User: The target is a DUF4296 domain-containing protein from Bacteroidota.

Target sequence: MCVKFPLKYLLYSIILLLLACGGKDKAAERPAYLMDEDTFISILIELHLADAMIEIEKTPKDSAMIRVAAFQKQTLKSHDVTLLEYEKTFKYYKDNPERFEKLYDKLFQKINILESELNN

Starting binder: MEELLKELKELFKEFGLDEESYPAAVQLFREAAKTKDPSAVIFAMISAFIEAMDEKGSSSRTIKEALRLLKAMLKFFRKFWKAVKQ

In silico complex, binder last:
């Protein structure tokens, strides 16, 4: 233990460590304030399905907007997620096209699993 | 691009969507493509398919049918977005 190290060398070491952690840290760059990714994907699937089913029922546009908002609130409540958490998480993915594309690849994979389960 | 938009028309036929809504759907996708934003493309996809189903009589659709439609829509999104980002 070198307790007599000048503070500036400690700061340089911290800076170098931050620069060296690019690969795995980029995969872990997900801010801690975001909701769980698996939960976020589940919410997106539920909202997309609700949109499709609302149109299948031929809901008038004015009533459809009210029903969409109600389904969003109900879906977030059922997952114990606030609107603020959802909006921050959505913005995190939306702001980076590569992150958004990869998110929807995972969403597509989960839809395939759900479809397979229903065919049983 | 134009080949993909024609593929969208085949998707409308496959799921029995209102083909008279196809020109409006094409316009939504063209406008979304200008943004180079994949979220705009997703919302254009959702809007176009919902609008196309608005004119179609539906007696009883199941969750299975909704999942099949969603899967097909997302498959089209992946192809379309790859074309847009090039």
């Amino acid at each position: 233990m070198c307790v007599k190290f000048p503070l500036k060398y400690l700061l340089y070491s911290i800076i170098l460590l931050l620069l060296a952690c690019g690969g795995k840290d980029k995969a872990a760059e997900r801010p801690a304030y975001l909701m769980d990714e698996d939960t976020f994907i589940s919410i997106l699937i539920e909202l997309h399905l609700a949109d499709a089913m609302i149109e299948i029922e031929k809901t008038p546009k004015d009533s459809a907007m009210i029903r969409v908002a109600a389904f969003q609130k109900q879906t977030l409540k059922s997952h114990d997620v606030t609107l603020l958490e959802y909006e921050k998480t959505f913005k995190y993915y939306k702001d980076n096209p590569e992150r958004f594309e990869k998110l929807y690849d995972k969403l597509f994979q989960k839809i395939n699993i759900l479809e397979s389960e229903l065919n049983n | 691009m134009e080949e993909l938009l024609k593929e969208l028309k085949e998707l409308f036929k496959e799921f029995g969507l209102d083909e008279e809504s196809y020109p409006a759907a094409v316009q939504l996708f063209r406008e979304a493509a200008k943004t180079k934003d994949p979220s705009a493309v997703i919302f254009a996809m959702i809007s176009a398919f919902i609008e196309a189903m608005d004119e179609k009589g539906s007696s009883s659709r199941t969750i299975k049918e909704a999942l099949r439609l969603l899967k097909a829509m997302l498959k089209f999104f992946r192809k379309f977005w790859k074309a847009v980002k090039q």

Advisor: None of these binders has been made or tested, so every structure and binding effect here is a prediction.

User: The first candidate combines I63V and K75M. The binder's Ile63 rests against the target's Met53, and Lys75 grazes the target's Phe108. Is predicted binding improved?

Advisor: It appears not; it hardly changes. Val63 only brushes the target's Leu118, while Met75 settles against Phe108. A small loss may offset a small gain, or neither may matter. The starting binder remains the working design.

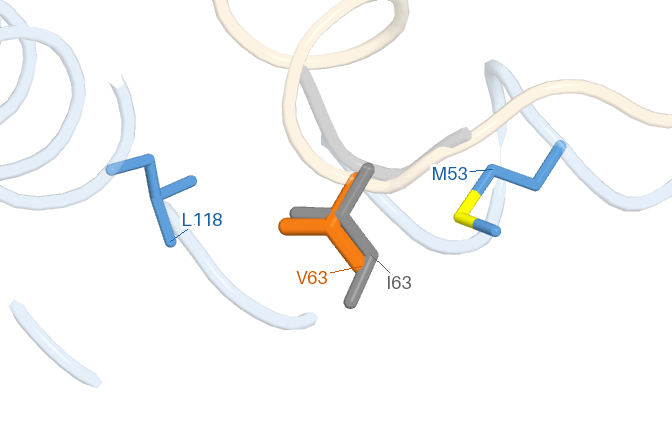
I63V with the target's Met53 and Leu118; close-ups show the old side chain in gray, the new one in orange and target residues in blue. Dashes in these pictures mark polar contacts in a single prediction; the text follows the consensus of the predictions, so the two can differ.

User: The binder's Gly57 sits in a loop, lightly touching the target's Lys58. G57S: keep or toss, binding-wise?

Advisor: Keep; predicted binding improves greatly. Ser57 makes no lasting contact itself, but the binder's Met53 now meets the target's Glu55, and its Trp81 hydrogen-bonds to the target's Glu101. Serine is less flexible than glycine and may steady the loop. G57S enters the working design.

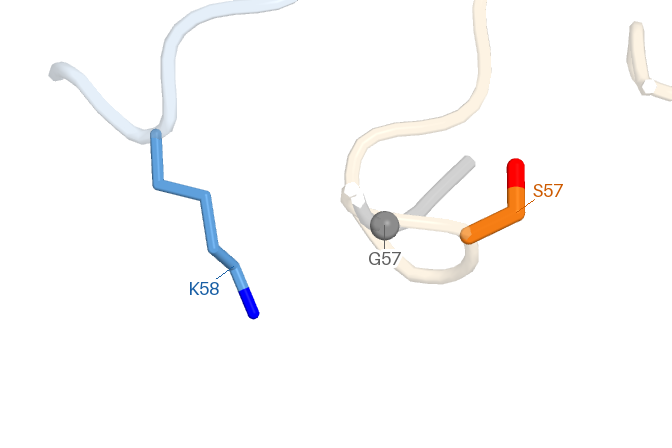
G57S beside the target's Lys58.

User: In the binder's fourth helix, Leu67 contacts the target's Leu49, Ile111, Leu114 and Glu115, and Leu74 contacts its Tyr104 and Phe108. Tell me if L67W with L74T compromises binding.

Advisor: Yes, severely, in the prediction, which finds no reliable bound arrangement. Tryptophan may be too bulky for its site, and threonine too short and polar to cover the aromatic rings. Either could be responsible.

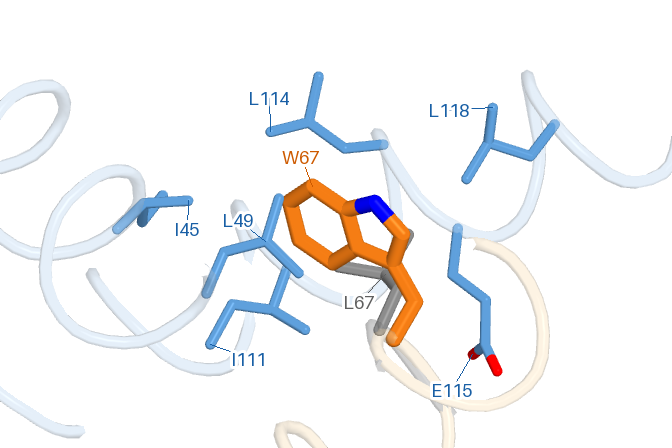
L67W among the target's Ile45, Leu49, Ile111, Leu114, Glu115 and Leu118.

User: The binder's Ser58 skims the target's Lys58, while Arg78 forms a salt bridge with the target's Asp105 and leans on its Phe108. Determine whether binding rises after S58N and R78K.

Advisor: No, predicted binding stays about flat, so neither is adopted. Asn58 grazes the target's Glu55. Lys78 keeps the salt bridge but leaves Phe108, which suggests that arginine's contact with the ring is dispensable.

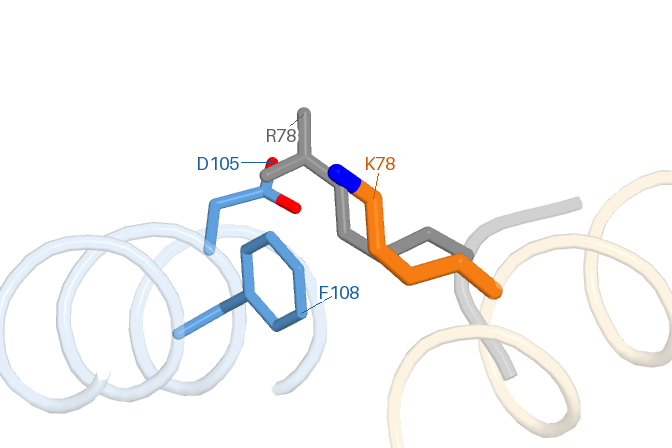
R78K with the target's Asp105 and Phe108.

User: Ser39, early in the binder's third helix, lies against the target's Lys94 and Phe100. Pick the right word for the S39I variant's binding: stronger or weaker?

Advisor: Weaker by far, as modelled, and no dependable complex emerges. A hydrophobic group might seem a good neighbor for Phe100, but branched isoleucine may crowd a spot that suits little serine.

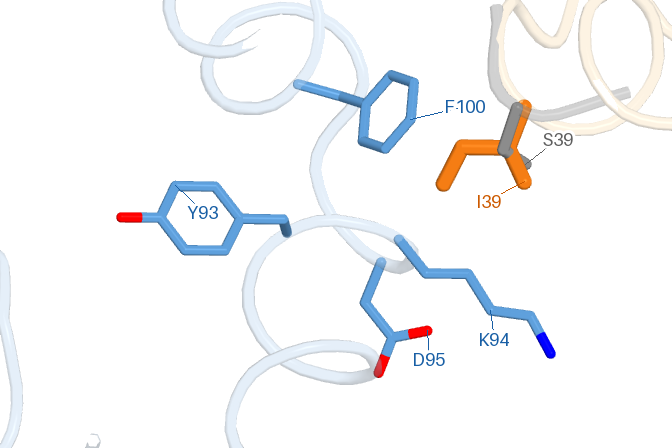
S39I near the target's Tyr93, Lys94, Asp95 and Phe100.

User: The binder's Glu55 has no stable contact with the target, and its Lys85 forms a salt bridge with the target's Glu101. Is the binder improved by E55F with K85R?

Advisor: It appears not; predicted binding worsens sharply, and the binder cannot be placed with confidence. Arginine preserves the positive charge, so swapping a helix-friendly glutamate for a hydrophobic ring is perhaps the likelier cause, but the two are not separated.

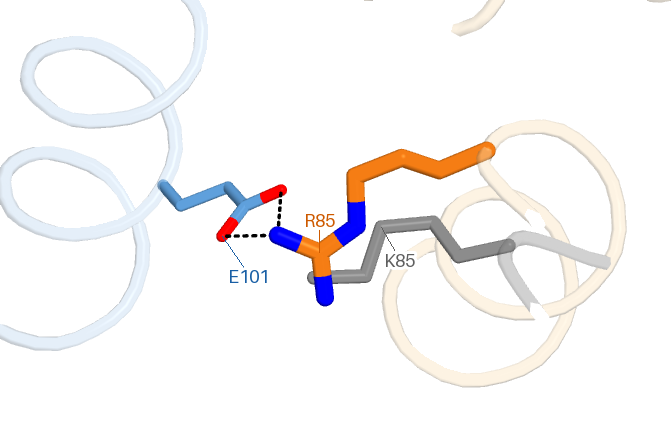
K85R beside the target's Glu101.

User: The binder's Ala66 touches the target's Met53, and Arg78 still engages the target's Asp105 and Phe108. A66L with R78Q: keep or toss?

Advisor: Keep; computed binding improves. The binder shifts, with Leu66 reaching the target's Ala52 and Ile56, and Gln78 hydrogen-bonding to Asp105. The binder's Phe43 gains the target's Phe100, while its Leu67 lets go of Ile111 and Leu114. Leucine plausibly fills hydrophobic space that alanine leaves empty, though the credit belongs to the pair. Both join the working design.

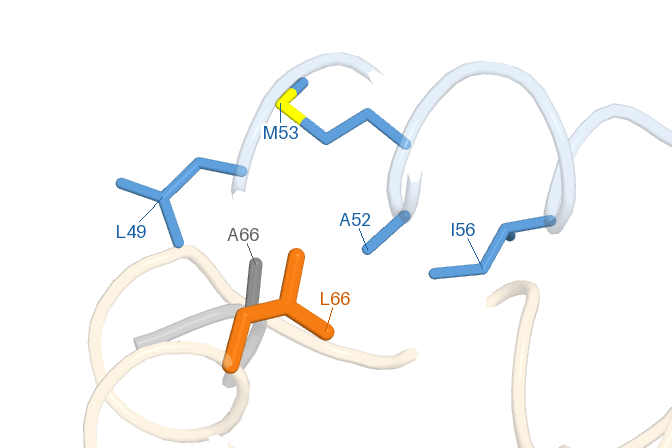
A66L with the target's Leu49, Ala52, Met53 and Ile56.

User: The binder's Glu51 has no regular partner on the target, while Lys85 pairs with the target's Glu101. Tell me if E51K with K85L compromises binding.

Advisor: Yes, predicted binding is badly compromised. Lys51 just reaches the target's Glu55, and Leu85 rests on its Pro97. The binder moves, and the salt bridge from its Asp37 to the target's Lys94 breaks as well. Losing both charge pairs may loosen this end of the interface.

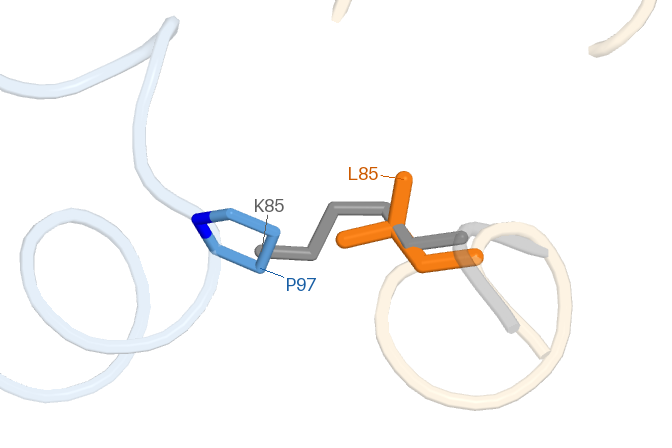
K85L near the target's Pro97, with the old binder laid onto the new pose.

User: The binder's Ser47 makes no persistent contact, and Leu66 sits against the target's Ala52 and Ile56. Determine whether binding rises after S47A and L66M.

Advisor: No, it is predicted to fall steeply. Ala47 also stays clear of the target, and Met66 only skims its Leu49 and Ala52. The binder's Ile50 loses Ala52 too. Flexible methionine may fit this patch less snugly than leucine, although S47A could contribute.

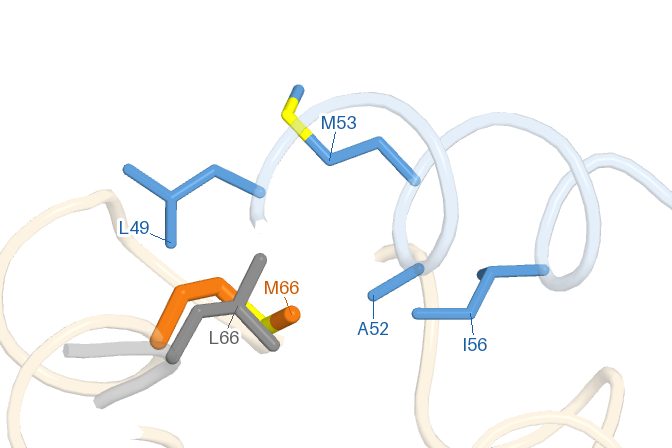
L66M with the target's Leu49, Ala52, Met53 and Ile56.

User: Ile46, in the binder's third helix, presses against the target's His48. Pick the word for the I46V variant's binding: stronger or weaker?

Advisor: Weaker, according to the prediction. Val46 makes only glancing contact with the target's His48 and Asp51. Being one carbon shorter, it probably cannot reach far enough to cover the histidine ring.

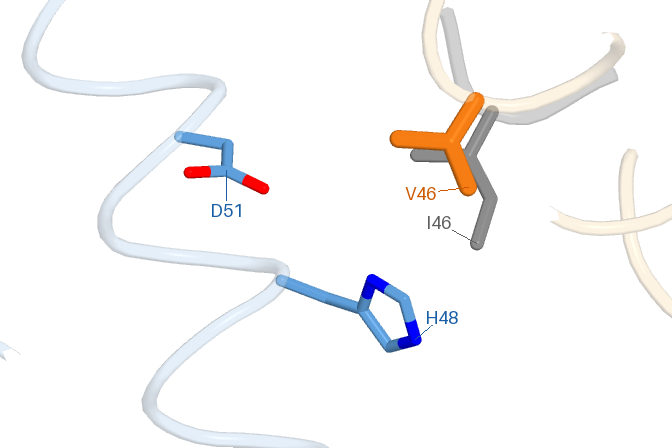
I46V with the target's His48 and Asp51.

User: The binder's Leu66 contacts the target's Ala52 and Ile56, and Trp81 both lies against and hydrogen-bonds to the target's Glu101. Is the binder improved by L66M with W81M?

Advisor: It appears not; modelled binding is much worse. Met66 retains both neighbors, and Met81 touches Glu101 without the hydrogen bond. The binder's Phe43 also loses the target's Phe90 and Phe100. The missing bond and aromatic contacts may both count.

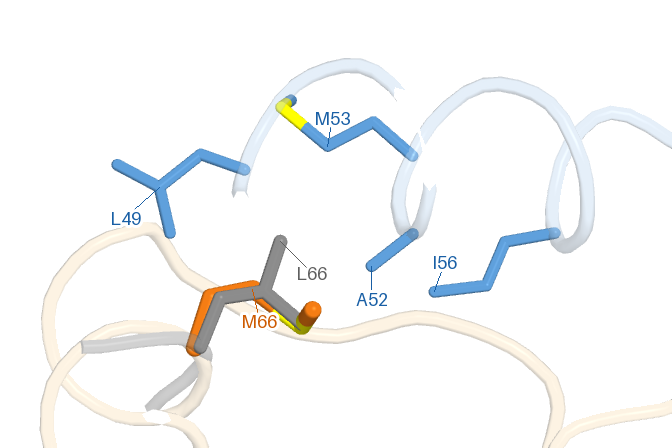
L66M amid the target's Leu49, Ala52, Met53 and Ile56.

User: Neither Glu51 nor Asp54, in the binder's third helix, holds a contact with the target. E51K with D54A: keep or toss?

Advisor: Keep; predicted binding improves. Lys51 brushes the target's Glu55, while Ala54 nestles against its Glu55 and Ile56 and makes a backbone hydrogen bond to its Lys58. Removing negative charge near an acidic residue probably allows a closer approach. Both enter the working design, though neither is isolated. This also points to K85L as the likelier problem in the earlier pairing with E51K.

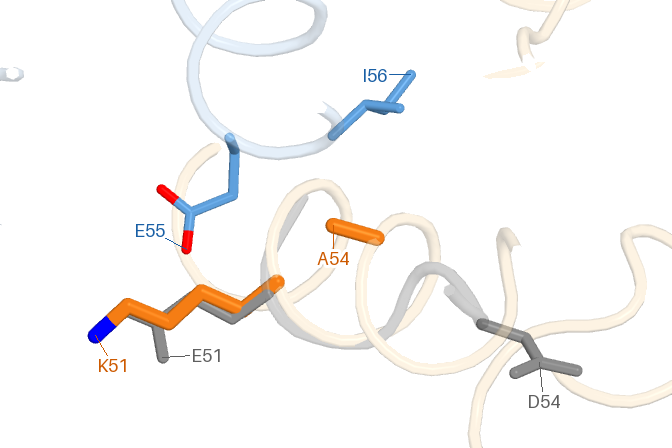
D54A and E51K with the target's Glu55 and Ile56, the old binder laid onto the new pose.

User: The binder's Trp81 still touches and hydrogen-bonds to the target's Glu101. Tell me if W81M alone compromises binding.

Advisor: Yes, computed binding is compromised. Met81 stays against Glu101 but lacks tryptophan's ring NH to donate a hydrogen bond, which likely explains the drop.

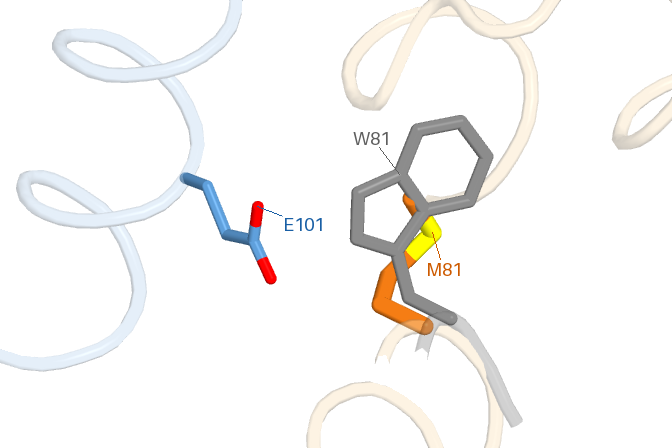
W81M beside the target's Glu101.

User: In the current working design, Ser39 contacts only the target's Phe100. Determine whether binding rises after S39I in this setting.

Advisor: No, predicted binding falls a long way, again without a trustworthy placement of the binder. The mutations adopted since the earlier attempt apparently do not make isoleucine any more welcome.

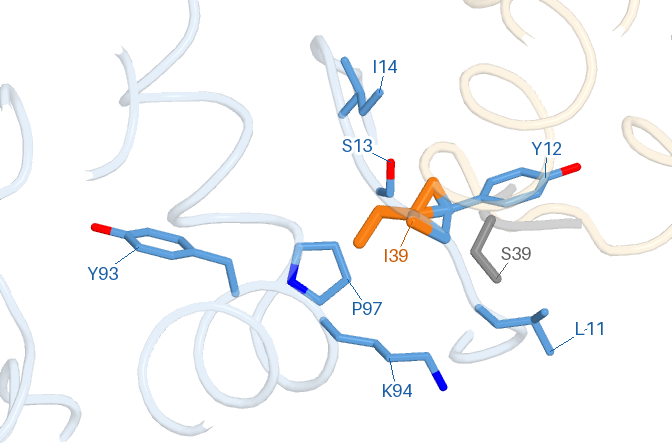
S39I with the target's Tyr93, Lys94 and Pro97, along with Leu11 through Ile14.

User: Ile63, in the binder's fourth helix, now only grazes the target's Leu118. Is the I63G variant's binding stronger or weaker?

Advisor: Much weaker, as predicted. Gly63 has no stable contact, but losing so light a touch hardly explains the drop. Glycine tends to destabilize helices and offers no side chain to support the fold, which would also fit the earlier tolerance of valine.

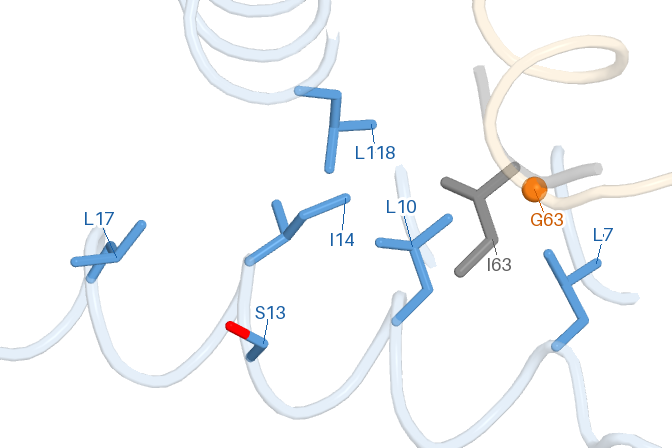
I63G with the target's Leu118, Leu7, Leu10, Ser13, Ile14 and Leu17.

User: The binder's Leu66 currently rests on the target's Ala52. Is the binder improved by L66M on its own?

Advisor: It appears not; predicted binding worsens greatly. Met66 touches both Ala52 and Ile56, but the binder's Ala54 loses Ile56 and its backbone bond to the target's Lys58. All the Met66 candidates fare poorly while losing different contacts, so leucine's branched shape may help seat the binder as a whole.

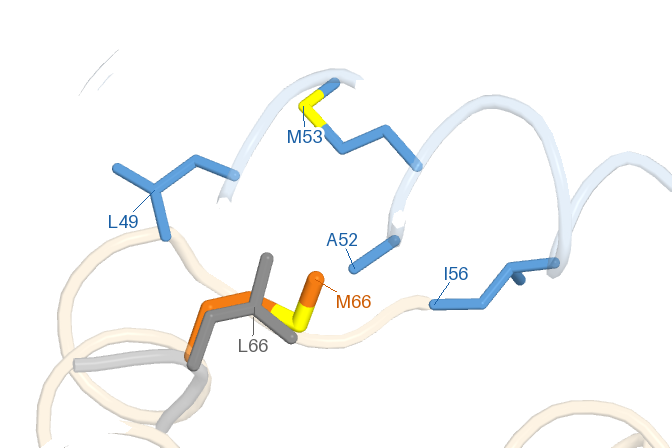
L66M alongside the target's Leu49, Ala52, Met53 and Ile56.

User: The binder's Ser39 touches the target's Phe100, and Ile50 spans the target's Asp51, Ala52 and Glu55. S39I with I50F: keep or toss?

Advisor: Toss; modelled binding is far worse. Ile39 does find a place against Lys94 and Phe100 here, but Phe50 retains only Ala52. Its ring may suit the site poorly, yet S39I alone is damaging enough that the effect of I50F is unclear.

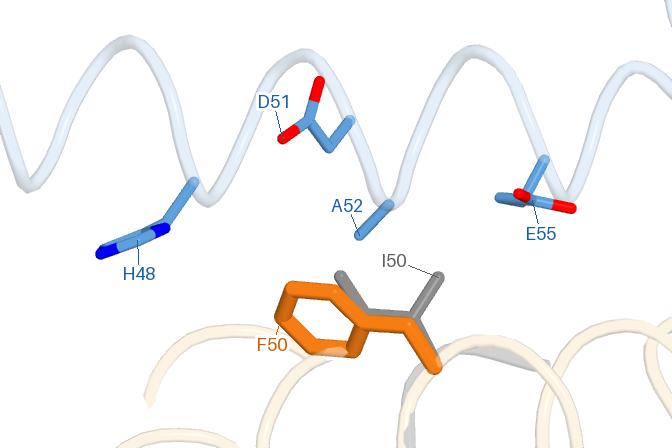
I50F with the target's His48, Asp51, Ala52 and Glu55.

User: The binder's Thr62, in a loop, has no consistent contact, and Ile63 lightly meets the target's Leu118. Tell me if T62S with I63G compromises binding.

Advisor: Yes, heavily, in the prediction. Neither new residue holds on to the target, and the binder's Ala54 loses the target's Ile56. The result resembles I63G alone, so serine apparently offers no rescue.

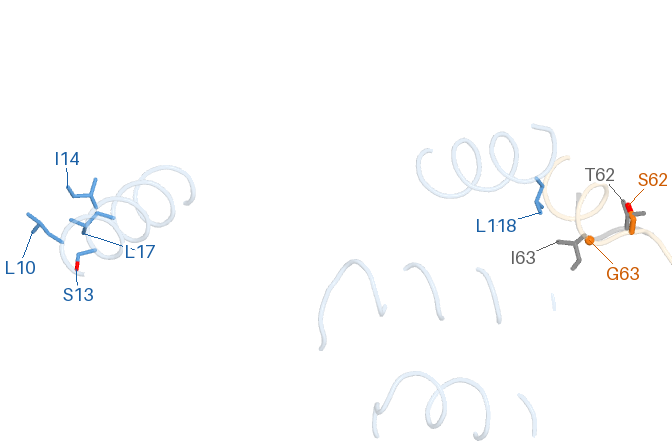
I63G and T62S with the target's Leu118, Leu10, Ser13, Ile14 and Leu17.

User: Which design comes out best overall?

Advisor: The working design carrying E51K, D54A, G57S, A66L and R78Q. It is predicted to bind far better than the start, with a confidently modelled interface.

Final binder: MEELLKELKELFKEFGLDEESYPAAVQLFREAAKTKDPSAVIFAMISAFIKAMAEKSSSSRTIKELLRLLKAMLKFFQKFWKAVKQ

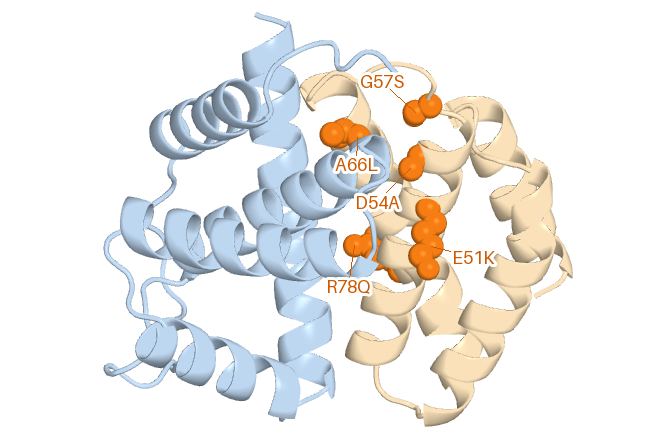
The final complex, with the target in pale blue, the binder in pale orange and the side chains that differ from the start as orange spheres.

User: What does this target want from a binder?

Advisor: The predictions favor two helices with closely fitted hydrophobic side chains. On the third helix, binder Ile42 and Phe43 cover the target's Phe90, Phe100 and Tyr104, Ile46 reaches its His48, and Ile50 meets its Ala52. On the fourth, binder Leu66 also meets Ala52, while Leu67, Leu70 and Leu74 cover the target's Leu49, Tyr104, Leu107, Phe108 and Ile111.

Around that core, they favor polar partners: binder Asp37 for the target's Lys94, Lys71 for Asn112 and Glu115, Gln78 for Asp105, and Trp81 and Lys85 for Glu101. Near the target's Glu55, the binder does better with Lys51 and a small Ala54 than with two acids, and its loop does better with serine than glycine at 57.

The predictions argue against isoleucine at binder position 39, valine at 46, glycine at 63 and methionine at 66 or 81. L67W with L74T, E55F with K85R, and K85L are also suspect, though these appear only in pairs.